# Tuning a minibinder against a MaoC-like protein

The target is a MaoC-like domain-containing protein from Rhodobacterales: MSFPDTIPPLSIRPGPETAEAYAALTQDWNPIHLDADFAAATPFGKPIAHGTMALNLLVEAVARAGFRIAELDIRFTAPTFVGQALTASARRREGAEYAVEVYADGETAVLTGTATLDMRGTGPDTAT

The starting design is a 63-residue minibinder: GIRINFAEIAEAVEEESEEIDDEVIDKVLRKFFASKGAAGAYTKDPEFAAFIKELFKRYLRER

The binder's first strand and the adjoining F6 form backbone hydrogen bonds with a target strand at A70, L72 and I74. Its fourth helix runs from the target's D28 and H50 loops, across a helix bearing T52 and V59, to R68 and R120.

Nothing here rests on binding measurements; every structure and every effect is a prediction. Each variant makes one or more swaps in the binder and is compared with the running best, and only swaps that bring a predicted gain are carried forward.

## Along the fourth helix

What does E47S do to a glutamate that rests against the target's T26, D28 and H50 and hydrogen-bonds to T52? Predicted affinity stays about level. Serine touches only D28, so relief from two neighboring negative charges may be offset by the lost contacts.

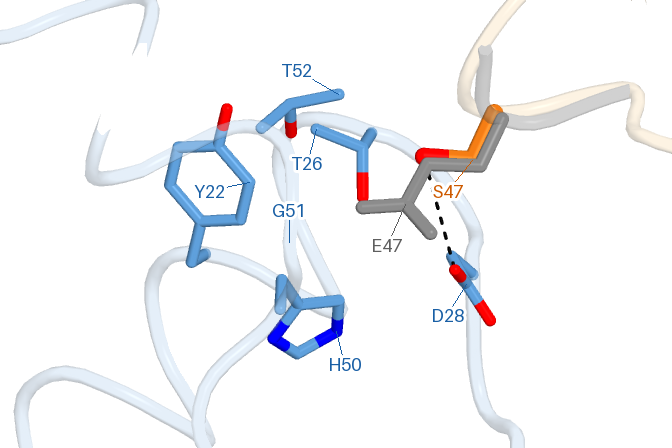
E47S, with the old side chain in gray, the new one in orange and target residues, including T26, D28, H50 and T52, in blue. Dashes in these pictures mark polar contacts in a single prediction; a bond that most other predictions lack is treated as absent in the text.

How does L55F fare, given that the binder's leucine lies against the target's V59? The calculation disfavors it. The model cannot place this variant reliably, so there are no trustworthy contacts to explain the loss.

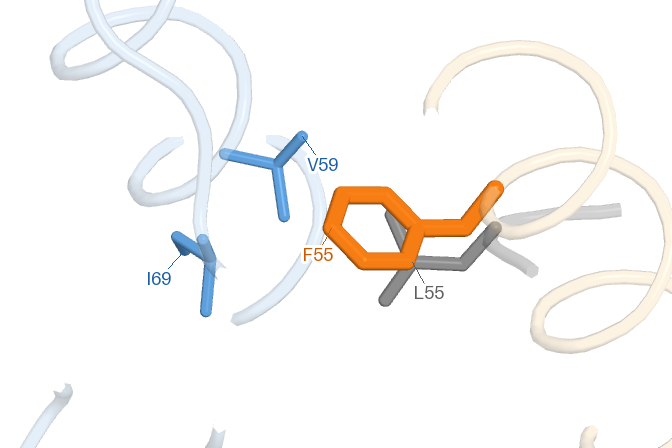
L55F beside the target's V59 and I69.

Does R61S matter, when the arginine has no lasting contact with the target? The prediction hardly moves. Serine finds no partner either, and although the binder's R63 slips off the target's R68, that contact seems to count for little.

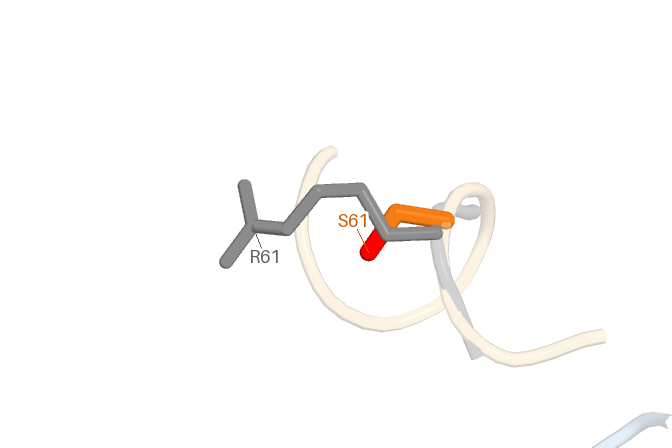
R61S, with no target residue near enough to show.

What if E47L puts a hydrophobic side chain where the glutamate meets the target's T26, D28, H50 and T52? The calculation is indifferent. Leucine keeps T26 and D28. Elsewhere, the binder's L55 reaches the target's own L55, while binder E62 loses its backbone hydrogen bond to target R68. Removing charge repulsion may again roughly balance the lost polar contacts.

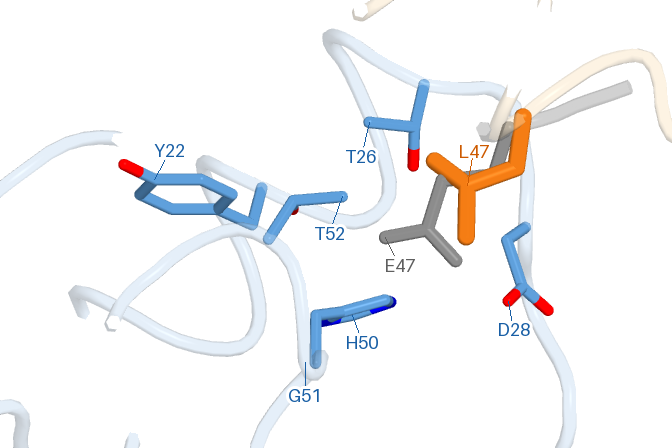
E47L among the target's T26, D28, H50 and T52.

What comes of R63Q, which replaces a terminal arginine lying against the target's similarly charged R68? Predicted affinity is essentially unchanged. Glutamine touches R68 without the repulsion, but hydrogen bonds from binder E47 to target T52 and from binder E62 to target R68 disappear, perhaps cancelling any benefit.

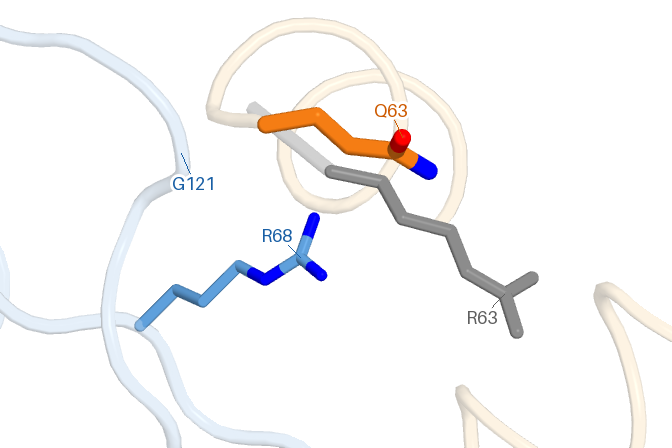
R63Q near the target's R68 and G121.

How does L55Y compare with the leucine that sits on the target's V59? It brings a predicted gain and becomes the running best. Tyrosine retains V59 and hydrogen-bonds to the backbone of target I69. Binder F51 also reaches V59 and binder E47 bonds to the backbone of target G51, while binder R63 leaves target R68. Since phenylalanine is disfavored here, the hydroxyl is the likely difference, anchoring the ring to a polar backbone group beside a hydrophobic patch.

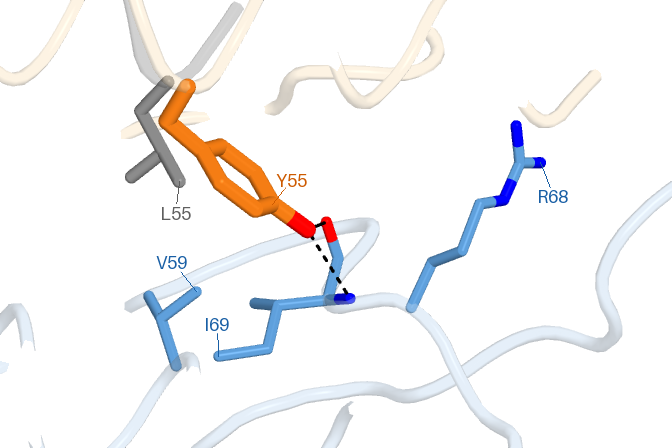
L55Y with the target's V59, R68 and I69.

## The helix face and its surroundings

What happens with E18G/E47D? The binder's E18 is a loop residue without a steady partner, while E47 now touches the target's Y22, T26, D28, H50 and T52 and hydrogen-bonds to G51 and T52. Predicted affinity decreases. Aspartate keeps those bonds and the negative charge near D28, but no longer reaches Y22 or T26. The shorter reach could be responsible, as could a loop loosened by glycine; this variant cannot separate them.

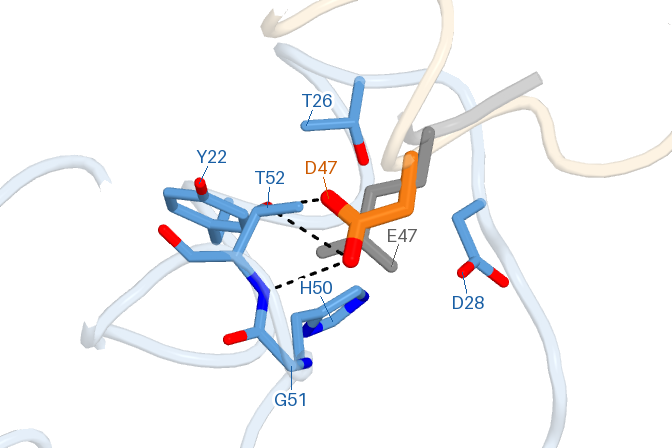
E47D with the target's Y22, T26, D28, G51 and T52.

What does Y59F change, where the tyrosine lies on the target's R68, I69 and A70 and hydrogen-bonds to R68 and D118? The result is a computed tie, so tyrosine stays. Phenylalanine gives up the side-chain hydrogen bonds but preserves the packing and a backbone bond to R68. At this position the ring appears to matter more than the hydroxyl.

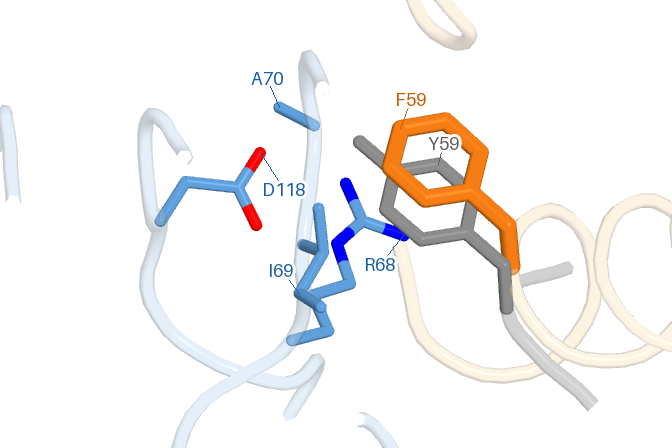
Y59F against the target's R68, I69, A70 and D118.

Does S35E register, at a serine in the binder's second helix that makes no regular target contact? There is no appreciable predicted change. Glutamate also stays clear of the target, and the loss of binder E47's bond to target G51 has no evident cost.

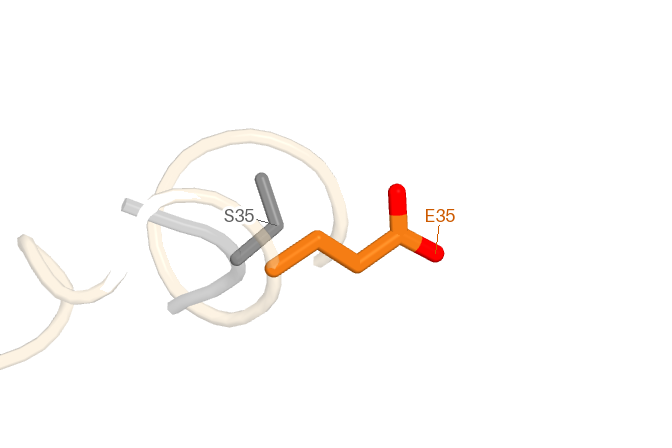
S35E, with no target residue in drawing range.

What about F51L/R63W? The binder's F51 covers the target's T52, L55, N56 and V59, and its R63 shares a backbone hydrogen bond with target T122. The predicted loss is large. Leucine falls short of V59, and tryptophan only grazes the target's R68 and G121 to G123. Binder E47 also loses its contact with target D28 and its bonds to the G51 and T52 backbone. A smaller side chain at 51 may seat the helix less well, though either swap could be to blame.

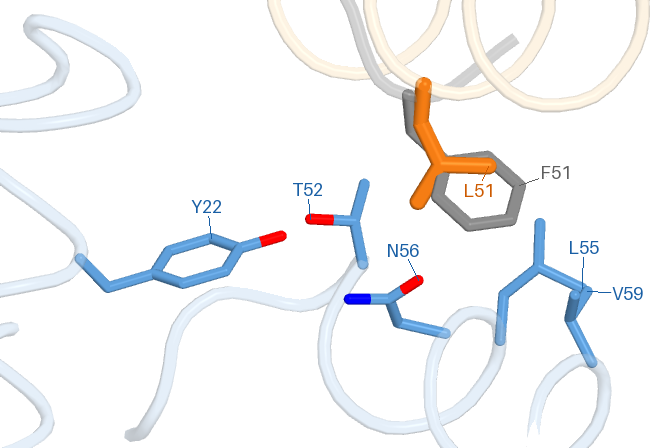
F51L facing the target's T52, L55, N56 and V59.

## The two ends of the helix

How does Y59F/R63T play out, changing both the tyrosine bonded to the target's R68 and D118 and the arginine whose backbone meets T122? The pair is favored by the calculation and joins L55Y in the running best. Phenylalanine keeps the ring's packing, while threonine trades the T122 bond for a hydrogen bond to R68. Because Y59F alone is neutral, threonine probably supplies the gain, offering the positively charged R68 a small, uncharged partner.

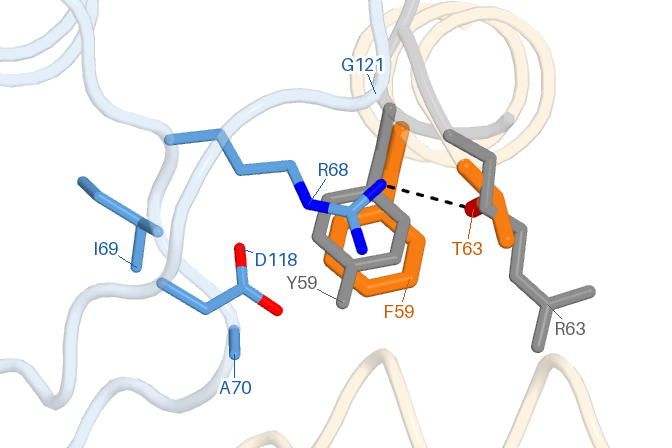
Y59F/R63T near the target's R68, I69, A70 and D118.

What does E47S do in this background, where the glutamate touches the target's T26, D28 and H50 and bonds to G51 and T52? Predicted affinity increases, and the swap is kept. Serine sits against T26 and D28 and now hydrogen-bonds to D28, turning a repulsion into an attraction. Binder P46 settles onto D28 and binder I2 onto target I74, although binder D45 brings its own negative charge near D28. The same swap is neutral in the starting design, so the intervening changes may have shifted how the helix sits.

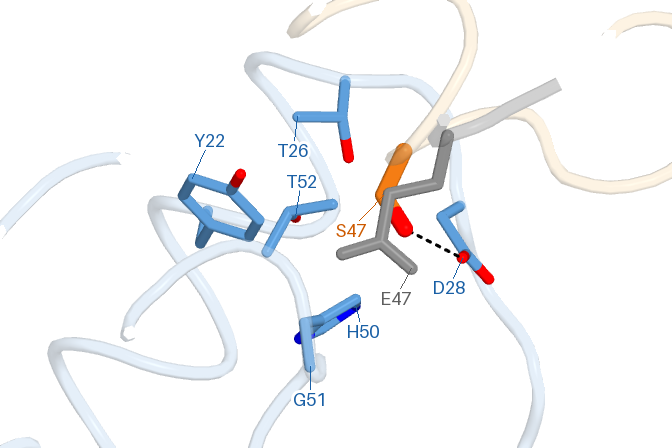
E47S beside the target's T26, D28, G51 and T52.

What follows from T63R, which returns arginine to the place where threonine bonds to the target's R68? The answer is a predicted loss. Arginine merely brushes the target's R68, G121 and T122. This single swap isolates threonine's contribution and suggests that its hydrogen bond suits R68 better than a second positive charge does.

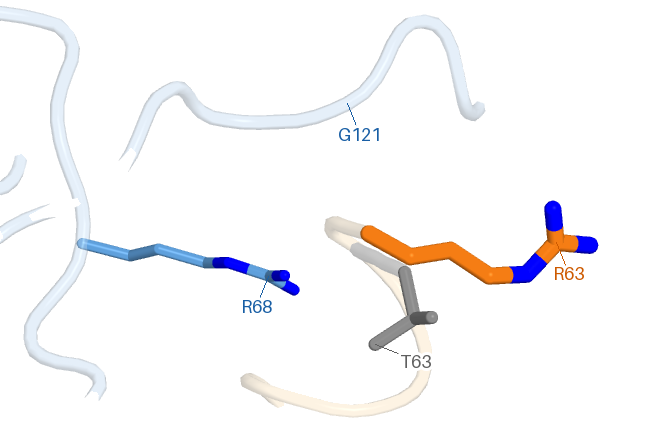
T63R next to the target's R68 and G121.

## From the helix to the paired strand

How do the two tyrosines of D45Y/F51Y fare? The binder's D45 sits near the target's like-charged D28, and its F51 rests on target T52, L55, N56 and V59. The calculation disfavors the pair. Y45 has no stable partner, while Y51 hydrogen-bonds to N56 but loses V59. A salt bridge forms between binder R58 and target E60, yet the binder's I2, P46 and S47 all give up packing. A hydroxyl at 51 may pull the ring from its hydrophobic seat, but neither swap is tested alone.

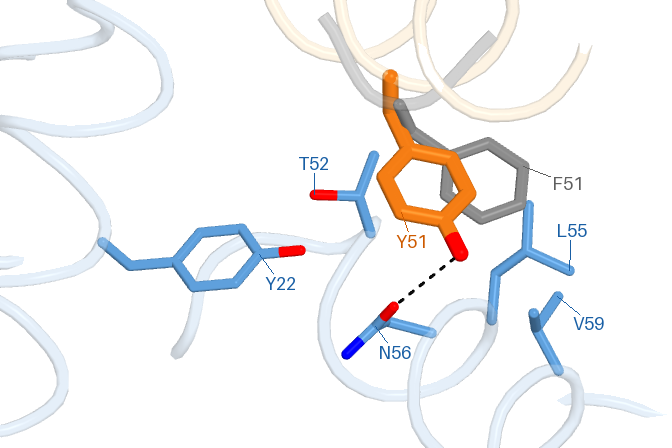
F51Y with the target's T52, L55, N56 and V59.

What is the effect of A7T/A38M, when the binder's A7 only skims the target's A70 and its A38 has no persistent target contact? The pair yields a predicted gain and enters the running best. Threonine still skims A70 and methionine stays off the target, so the contacts do not explain the result or single out either swap.

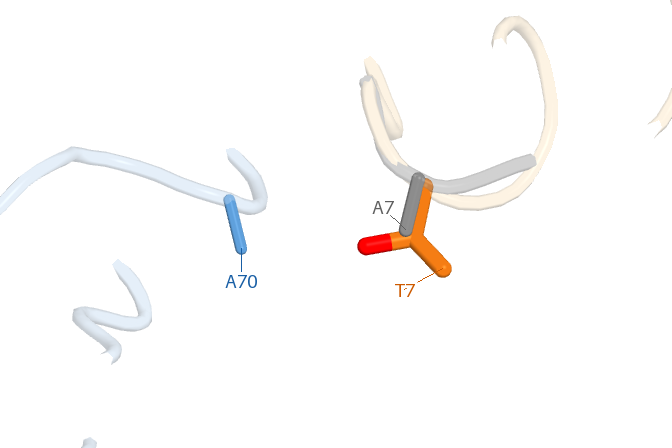
A7T near the target's A70.

What does N5D/T63R do, with the binder's asparagine lying against target E71 and its threonine bonded to target R68? Predicted affinity decreases. Aspartate keeps the E71 contact but puts like charges together, arginine makes only glancing contacts, and binder E62 loses its salt bridge to target R120. T63R is already disfavored on its own, so an added cost from N5D is plausible but unproven.

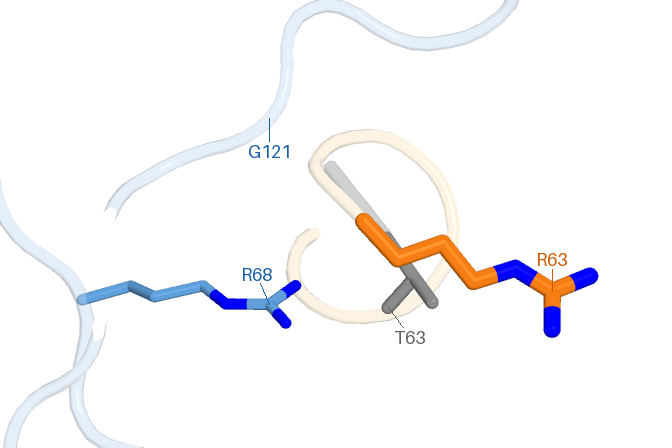
T63R with the target's R68 and G121.

## The whole interface

The best design carries A7T/A38M/E47S/L55Y/Y59F/R63T, with a large predicted gain over the start and a confidently modelled interface. Its sequence is: GIRINFTEIAEAVEEESEEIDDEVIDKVLRKFFASKGMAGAYTKDPSFAAFIKEYFKRFLRET

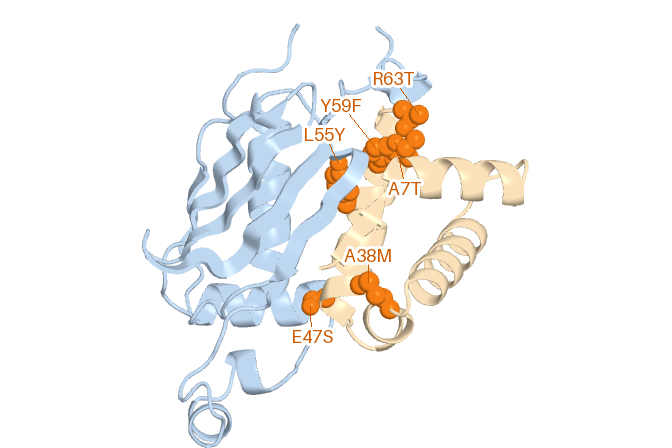
The final complex, with the target in pale blue, the binder in pale orange and side chains that differ from the start as orange spheres.

The predictions favor a binder that pairs the backbone of I2, I4 and F6 with the target's A70 to I74 strand and lays aromatic rings along its fourth helix. Binder position 51 does best as phenylalanine reaching target V59, although its alternatives appear only in double swaps. Position 55 prefers tyrosine, whose hydroxyl can reach the target's I69 backbone, while position 59 accepts either ring.

At the ends of that helix, the calculation favors small hydroxyl side chains: threonine at 63 for target R68 and, with the other helix swaps in place, serine at 47 for target D28. Binder E62 retains its salt bridge to target R120, and T7 with M38 brings a predicted gain for reasons unknown. The predictions argue against phenylalanine at 55 and arginine at 63 and, more tentatively, against shrinking F51, adding a hydroxyl to it, or placing aspartate at binder positions 5 or 47 beside the target's acidic residues.